# Minibinder design against a Paenibacillus collagen triple helix repeat-containing protein

Target sequence: MAGPQGPQGLTGPQGPAGPQGPAGVGQIAFRCSDEQQTIAPALVAGGQGGAVSFTDSISNTTAISFPGPTTISINQAGVYHISWEVFPVEGNTVFGLFYDPDAAGPTPPSLVLCSNYGSGSGNQSYQGQVVTTLAAGGILTLNRMDSMGTVILQNGISGGGVTTPTVSASIVIEKIA

Starting binder sequence: GSSSSSSSNRLARILRKVIYKILKEYLKKGTPEHKEIKKQFEKFLKKYKKYISPKDYKELMKLLD

Modelled complex:
């Protein structure tokens, strides 16, 4: 994904913020996945495991762009409210947000503090959220953090001979200041 | 609290928030930007119709107006 012009899935108005968006209106982006996905474990418990992929996106802002299916570019420094949801088959899963403040630079990604949440129950969606300050130029990802076995984020749940469809993951990224 | 279907209820709730913020708060109705984003949301909701209850789908589609 070079030169992020044009197609970022369901892209909002381009550079909709001139110097800034209207006063009192946040900049917001949303992604979700309608596909089942297998997420690699972290090598060490609490570390950065595989990233969640998103199949669809909507954004009204240039502060937040989507270079790839797992990657979220933070293009303006600011205070962000970020919320996410996942729907794993397995219990004992943990997910959290990681931020690489220099993208391709030497700084490794690190956990966004207080963004990591888990559940002991399988076949149950759960969410996390955080408000954090992010520097411009970095890449945000949602990552598995447990080092256990297989984790599948599912796009449906079966019961009584019927499968009810669901998204496997979603994320909302909102620049609030 | 809500004990209803958690994933589909959550998607509808998120979509309501995102649609409202973009189409009702941020973009001015009647502008080309508003019309383009409305079209994108219509396409998105159609793709995700089976993930949303019929009642929520109707409400979200109405919110685009």
């Amino acid at each position: 994904m070079a030169g992020p012009q044009g197609p970022q899935g369901l892209t909002g108005p381009q550079g909709p913020a001139g110097p800034q968006g209207p006063a009192g209106v946040g900049q917001i982006a949303f992604r979700c996945s309608d596909e089942q996905q297998t997420i690699a474990p972290a090598l060490v418990a609490g570390g950065q495991g595989g990233a969640v992929s998103f199949t669809d996106s909507i954004s009204n802002t240039t502060a937040i762009s989507f270079p790839g299916p797992t990657t979220i570019s933070i293009n303006q420094a600011g205070v962000y409210h970020i919320s996410w949801e996942v729907f794993p088959v397995e219990g004992n899963t943990v997910f959290g947000l990681f931020y690489d403040p220099d993208a391709a630079g030497p700084t490794p990604p690190s956990l966004v503090l207080c963004s990591n949440y888990g559940s002991g129950s399988g076949n149950q969606s759960y969410q996390g959220q955080v408000v954090t300050t992010l520097a411009a130029g970095g890449i945000l990802t949602l990552n598995r953090m447990d080092s256990m076995g297989t984790v599948i984020l599912q796009n449906g749940i079966s019961g009584g001979g019927v499968t009810t469809p669901t998204v496997s993951a979603s994320i909302v990224i909102e620049k609030i200041a | 609290g809500s004990s209803s279907s958690s994933s589909s209820n959550r998607l509808a709730r998120i979509l309501r928030k995102v649609i409202y913020k973009i189409l009702k708060e941020y973009l001015k109705k009647g502008t080309p930007e508003h019309k383009e984003i409305k079209k994108q949301f219509e396409k998105f909701l159609k793709k995700y119709k089976k993930y949303i209850s019929p009642k929520d789908y109707k409400e979200l589609m109405k919110l685009l107006d």

All structures and binding effects described here were computed rather than measured.

## Val18→Phe

When Val18→Phe was introduced into the binder, predicted binding weakened. Val18, in helix 1, had rested against the target's strand residues Ile28 and Phe30, whereas the mutant could not be placed on the target with confidence. A rigid aromatic ring may have been too large for that space. The starting sequence remained the working design.

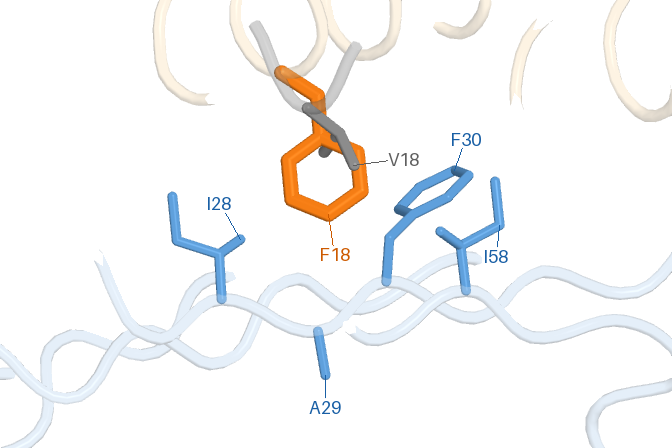
Val18→Phe, with the old side chain in gray, the new one in orange, and target residues Ile28, Ala29, Phe30 and Ile58 in blue. These views use one predicted model apiece and draw its polar contacts as dashes; the text counts only contacts that most of the models share.

## Gln40→Pro and Phe41→Thr

The model's output for Gln40→Pro with Phe41→Thr was impaired binding. In helix 2, Phe41 had covered the target's Ile58, while Gln40 had no persistent partner. No reliable complex emerged, and the pair was dropped. Proline tends to break helices and threonine offers less hydrophobic surface, so either could have been responsible.

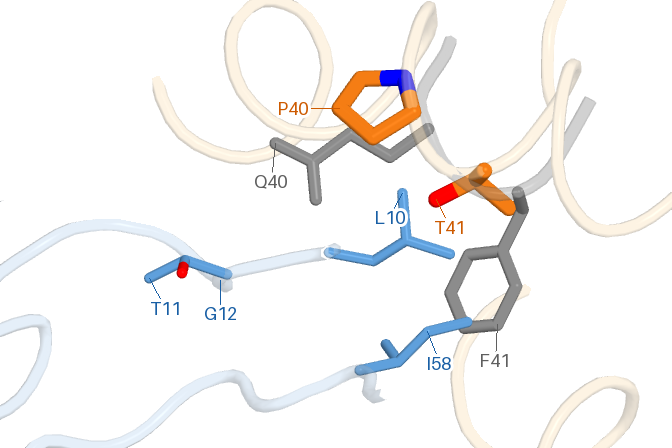
Phe41→Thr and Gln40→Pro, overlaid on the earlier design's pose, with target residues Leu10, Thr11, Gly12 and Ile58.

## Ser7→His

The Ser7→His candidate showed a gain in predicted affinity and became the working design. This helix 1 position traded a hydrogen bond to the target's Ser125 for packing against its Phe87 and Thr166, presumably because the ring reached farther than serine. The binder also shifted: its Val18 met target Val172, and its Tyr26 touched target Ile28 and hydrogen-bonded to Glu174, while its Lys21 left Ile28.

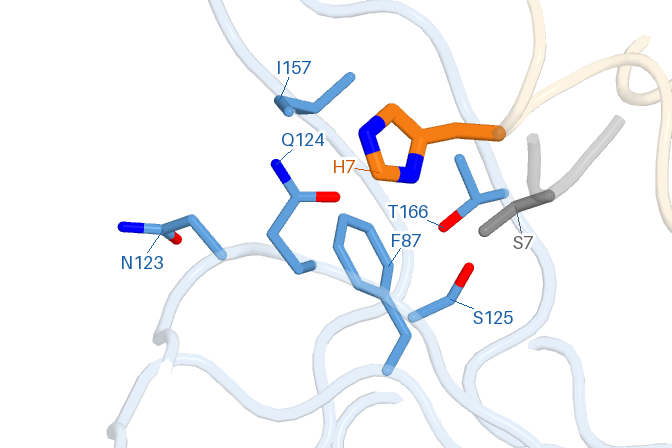
Ser7→His among target residues Phe87, Ser125, Ile157 and Thr166.

## Glu42→Asp and Phe44→Leu

Glu42→Asp and Phe44→Leu were tried together, and binding rose, per the model. Both lay in helix 2, where position 42 made no lasting target contact before or after. Leu44 kept phenylalanine's contacts with target Phe30, Asp56 and Ile58 but lost Cys32. Meanwhile, the binder's Ile37 reached target Ile58, and its Tyr48 hydrogen-bonded to the backbone of target Asp34. The smaller leucine may have let the helix settle, although neither mutation was tested alone. Both were kept.

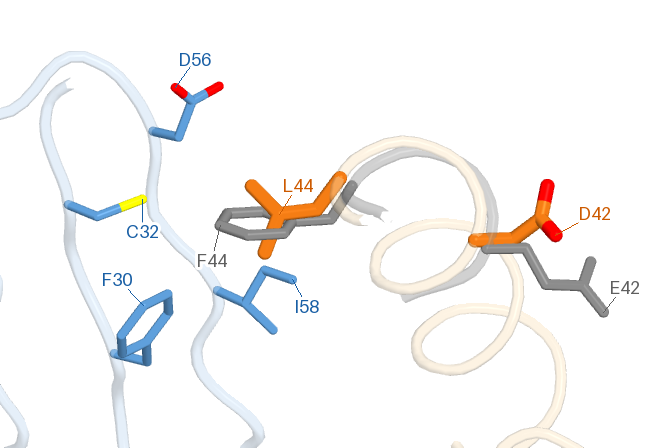
Phe44→Leu and Glu42→Asp, with target residues Phe30, Cys32, Asp56 and Ile58.

## Lys21→Arg and Phe41→Ile

In terms of predicted binding, Lys21→Arg with Phe41→Ile was a step backward from the working design. Arg21, in helix 1, preserved the salt bridge to target Glu174 and touched Ile28, while Ile41 still lay against target Ile58. Elsewhere, the binder's Val18 exchanged target Val172 for Ile28 and Ile58, and its Tyr26 lost Ile28. This reshuffling did not clearly explain the loss. Neither mutation was retained.

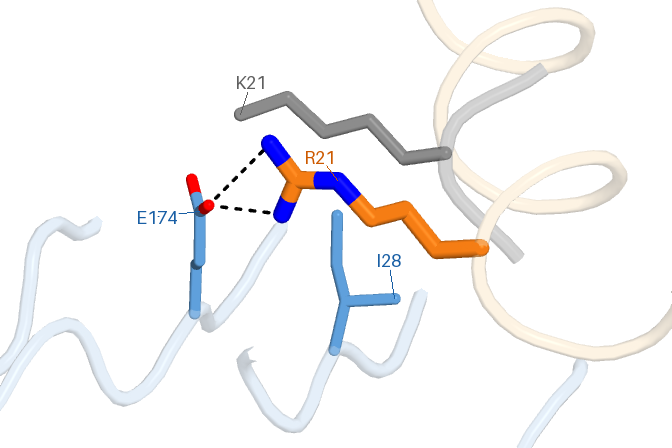
Lys21→Arg beside target residues Ile28 and Glu174.

## Leu11→Phe

Introducing Leu11→Phe improved computed binding, and the mutation was carried forward. From helix 1, leucine had reached only the target's Val167, whereas phenylalanine also met Phe30 and Cys32. The ring probably filled a hydrophobic patch that leucine had left partly uncovered. Nearby, the binder's Tyr48 gained target Ser33, and its Leu44 lost target Asp56.

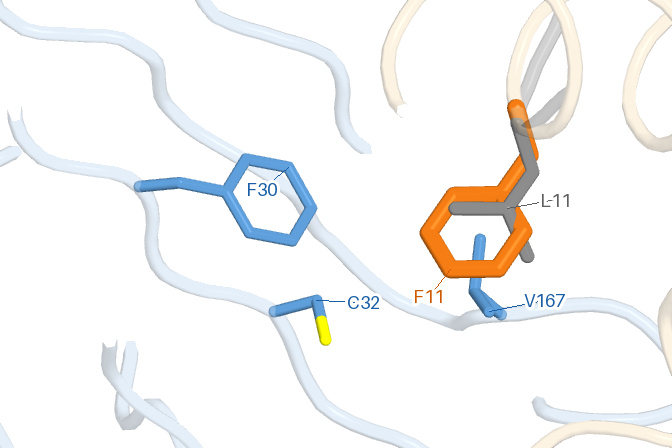
Leu11→Phe with target residues Phe30, Cys32 and Val167.

## Ser4→Ala, Glu33→Ile, Ile37→Tyr and Lys47→Asn

For Ser4→Ala, Glu33→Ile, Ile37→Tyr and Lys47→Asn together, the model returned severely impaired binding. The binder's Ser4, Glu33 and Ile37 had touched target Ile157, Pro19 and Ile58, respectively, and its Lys47 had formed salt bridges with target Asp34 and Asp56. The candidate had no dependable placement and was discarded. Lost charge pairing or crowding by tyrosine were plausible causes, but the mutations' effects could not be separated.

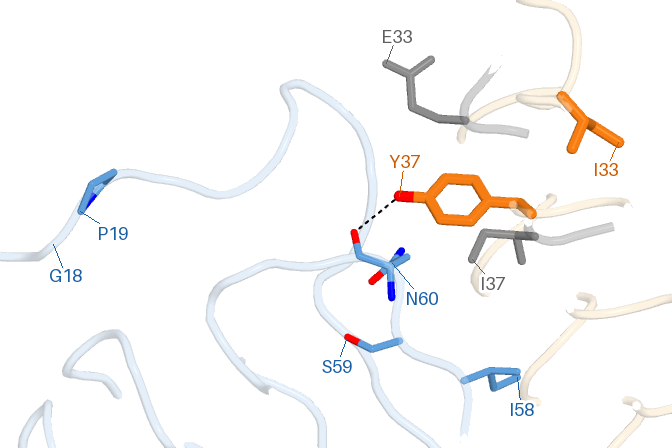
Ile37→Tyr and Glu33→Ile, with target residues Pro19, Ile58, Ser59 and Asn60.

## Glu25→Tyr

Assessed against the target, Glu25→Tyr gave essentially no change in predicted affinity. Glu25, in helix 1, had lacked a consistent partner. Tyrosine lay along Gln20, Gly21 and Pro22 in the target's collagen-like stretch, with a backbone-to-backbone hydrogen bond to Gly21. Contacts with this probably flexible segment may have been worth little. The working design kept glutamate.

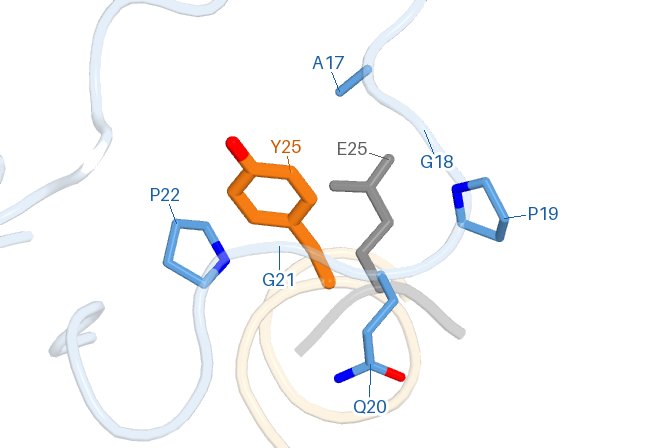
Glu25→Tyr alongside target residues Ala17 through Pro22.

## Phe11→Met, Lys21→Glu, Tyr48→Arg and Lys50→Arg

Phe11→Met, Lys21→Glu, Tyr48→Arg and Lys50→Arg were tried as a set, and modelled binding dropped sharply. The set removed the Phe11 ring from its hydrophobic patch and reversed the charge that had paired with target Glu174. It also replaced Tyr48, which had packed across target Cys32, Ser33 and Val167 and hydrogen-bonded to Thr55, Asp56 and the Asp34 backbone. The binder's Lys50 had leaned on target Pro165. No trustworthy complex was obtained, no single mutation could be blamed, and all were dropped.

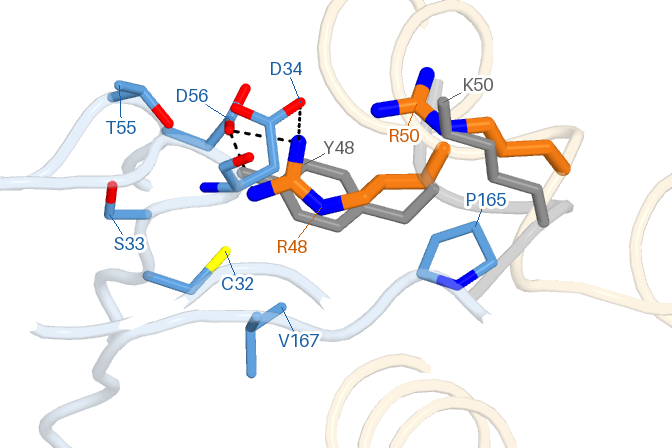
Tyr48→Arg and Lys50→Arg, with target residues Cys32, Asp34, Thr55, Asp56, Pro165 and Val167.

## Ile14→Lys and Gln40→His

For predicted binding, Ile14→Lys with Gln40→His was neither a gain nor a loss. In helix 1, Lys14 kept isoleucine's contact with target Phe30, reached Val172 and formed a salt bridge with Glu85. The binder's His40 touched target Ile58, as Gln40 by then did, but its Ile37 lost that contact. The cost of partly burying a charge may have offset the new bridge. The working design was unchanged.

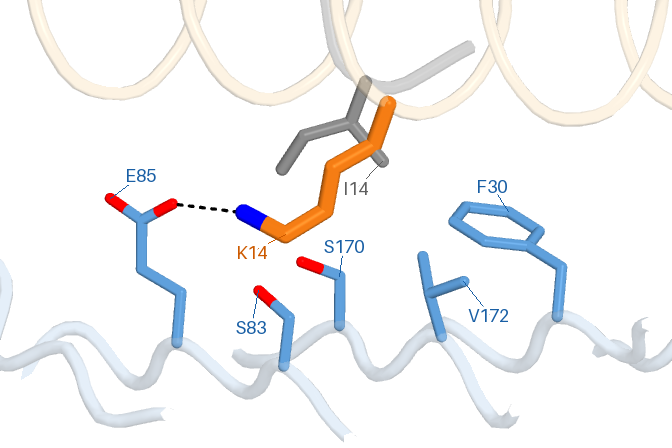
Ile14→Lys among target residues Phe30, Ser83, Glu85, Ser170 and Val172.

## Glu33→Tyr

With Glu33→Tyr in the binder, binding was predicted to weaken, so the mutation was set aside. This helix 2 position gave up target Pro19, instead packing against Asn60 and hydrogen-bonding to the backbone of Ser59 and Asn60. Those contacts offered no clear reason for the decline.

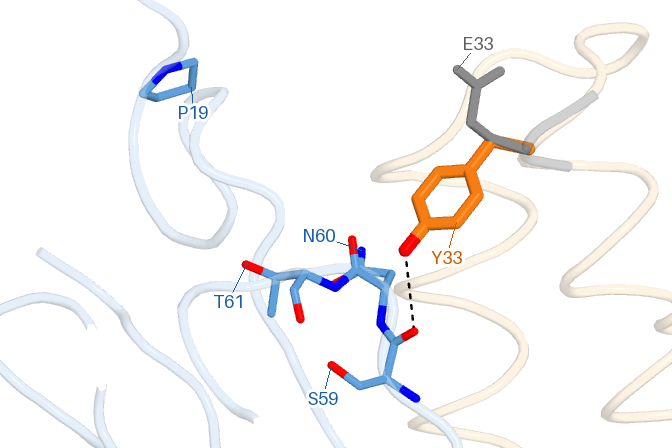
Glu33→Tyr with target residues Pro19, Ser59, Asn60 and Thr61.

## Phe11→Leu and Glu33→Asp

The model reported greatly impaired binding for Phe11→Leu with Glu33→Asp. Leu11 held target Val167 but lost Phe30 and Cys32, and the binder's His7 and Arg10 also shed contacts. Asp33 stayed on target Pro19 and added a hydrogen bond to the Gln20 backbone. Given the earlier gain from Leu11→Phe alone, removing the ring probably contributed, though aspartate's share was unknown. Both mutations were rejected.

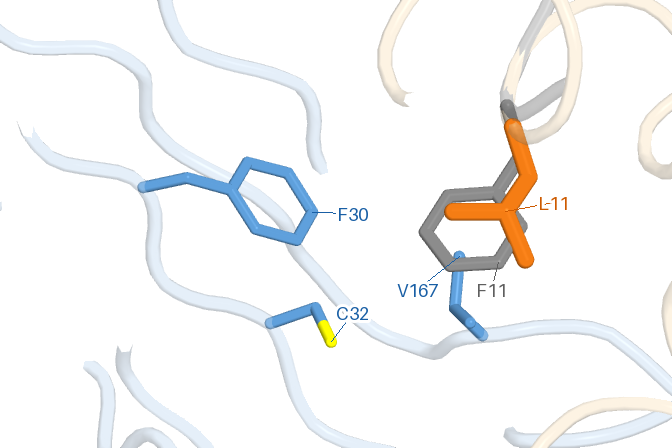
Phe11→Leu beside target residues Phe30, Cys32 and Val167.

## Ser3→Pro and Ser8→Asn

The candidate carrying Ser3→Pro and Ser8→Asn gained predicted affinity and became the working design. At the start of helix 1, Ser3 had only grazed target Asn123, and Pro3 had no regular partner. Asn8, replacing an unengaged serine, hydrogen-bonded to the backbone of target Pro165 and touched Thr166. The binder's His7 also gained a hydrogen bond to target Ser125. Asparagine's reach or proline's tolerance of a first helical turn, with its added rigidity, could each have helped.

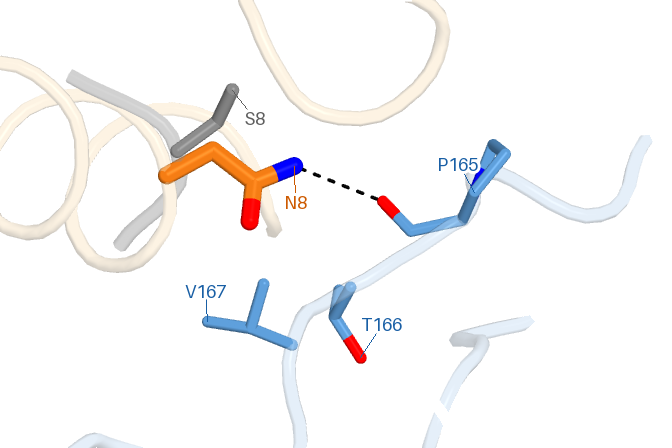
Ser8→Asn next to target residues Pro165, Thr166 and Val167.

## Glu33→Gln

Glu33→Gln was tried, and binding held about steady, per the model. Glu33 no longer had a stable target contact in the working design. Glutamine hydrogen-bonded to the backbone of target Asn60, while the binder's Lys21 lost its packing against target Glu174. As with tyrosine here, reaching that backbone brought no predicted net benefit, and glutamate stayed.

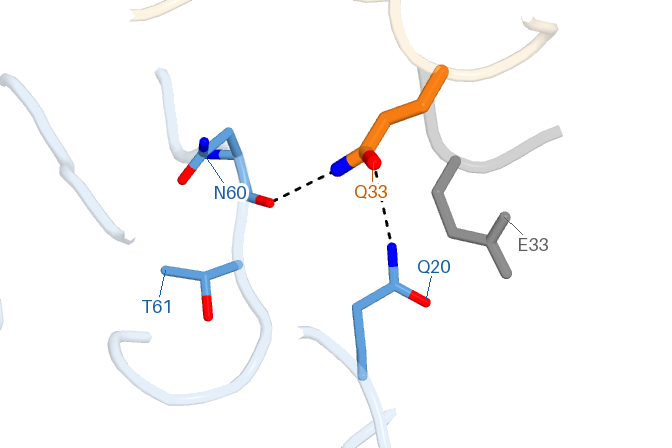
Glu33→Gln with target residues Gln20, Asn60 and Thr61.

## Ser4→Ala, Ile14→Arg, Ile22→Met and Glu25→Tyr

In computed binding, Ser4→Ala, Ile14→Arg, Ile22→Met and Glu25→Tyr together were an improvement over the working design, and all were adopted. Each lay in helix 1. Arg14 exchanged isoleucine's packing on target Phe30 and Glu85 for Ser83 and Trp84, hydrogen-bonding to Ser170 and to both the side chain and backbone of Ser83. Met22 kept target Ile28 and Asn60 and extended to Ala29, Ile58 and Ser59.

Ala4 retained serine's contacts with target Ile157 and Thr164, and Tyr25 newly touched target Pro19 and Gly21. Because Glu25→Tyr alone had been neutral, the long arginine and flexible methionine seemed the likelier contributors, but no candidate isolated either.

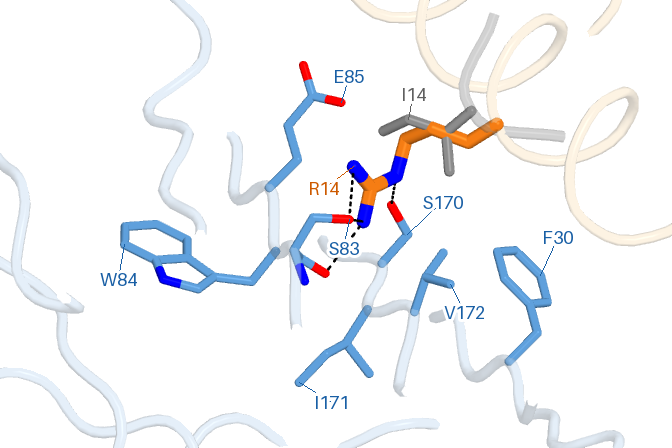
Ile14→Arg among target residues Phe30, Ser83, Trp84, Glu85 and Ser170.

## His7→Leu, Asn8→Ile, Arg10→Lys and Tyr26→Leu

When His7→Leu, Asn8→Ile, Arg10→Lys and Tyr26→Leu were introduced, predicted binding weakened greatly. Leu7 still packed near target Phe87 but lost histidine's hydrogen bonds to Glu85, Ser125 and the Val167 backbone. Ile8 touched target Thr164 instead of bonding to Pro165. Lys10 kept the bond to target Ser125 but not the Glu85 salt bridge, and Leu26 retained only target Gly26, losing the hydrogen bond to Glu174. The binder shifted, plausibly because helix 1 had lost polar anchors at both ends. None of these mutations was kept.

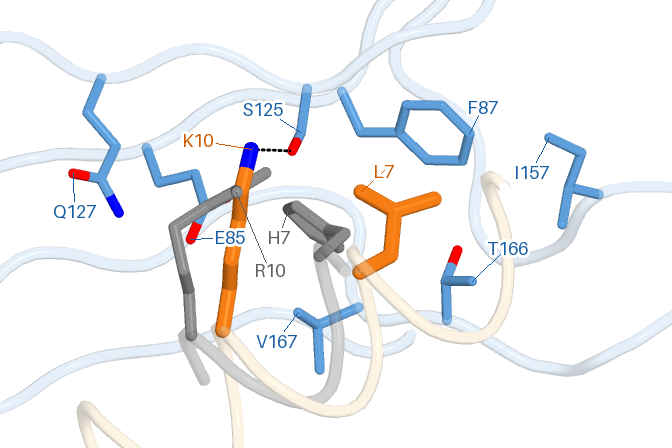
His7→Leu and Arg10→Lys, with target residues Glu85, Phe87, Ser125, Gln127 and Val167.

## The final design

The best design overall carried Ser3→Pro, Ser4→Ala, Ser7→His, Ser8→Asn, Leu11→Phe, Ile14→Arg, Ile22→Met, Glu25→Tyr, Glu42→Asp and Phe44→Leu. It was predicted to bind far better than the starting binder, and its interface was modelled with confidence.

Final binder sequence: GSPASSHNNRFARRLRKVIYKMLKYYLKKGTPEHKEIKKQFDKLLKKYKKYISPKDYKELMKLLD

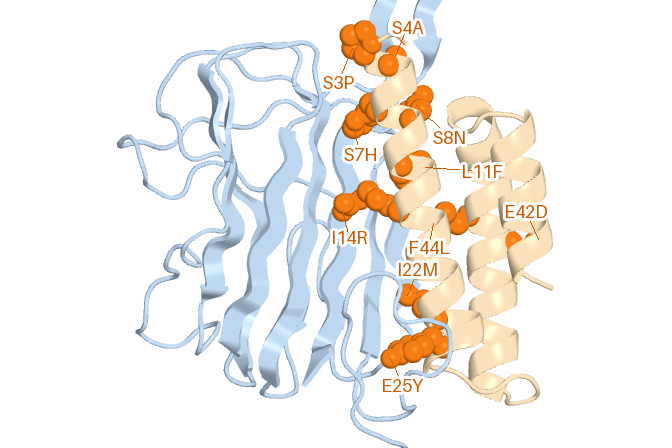
The whole final complex, with the target in pale blue, the binder in pale orange, and side chains that differ from the start as orange spheres.

## What the predictions favored

The predictions favored hydrophobic cover over the target's Ile28, Phe30, Cys32 and Ile58. On the binder, the clearest case was an aromatic ring at position 11, alongside Leu15 and a compact Val18. Met22, Ile37, Phe41 and Leu44 surrounded target Ile58, although their support came only from grouped mutations.

Around that core, the favored side chains could both pack and form polar bonds. The binder's His7, beneficial on its own, joined Arg10 at target Glu85 and Ser125. Its Asn8 bonded to the target's Pro165 backbone, and its Arg14 to target Ser83 and Ser170. Acidic sites were met by lysine and tyrosine: binder Lys21 and Tyr26 at target Glu174, and binder Lys47 and Tyr48 at target Asp56.

The predictions disfavored phenylalanine at binder position 18 and tyrosine at 33, along with combinations that put proline inside helix 2, removed the ring at 11 or stripped the polar anchors. Extra contacts with the target's collagen-like stretch or Asn60 backbone did not by themselves raise predicted affinity.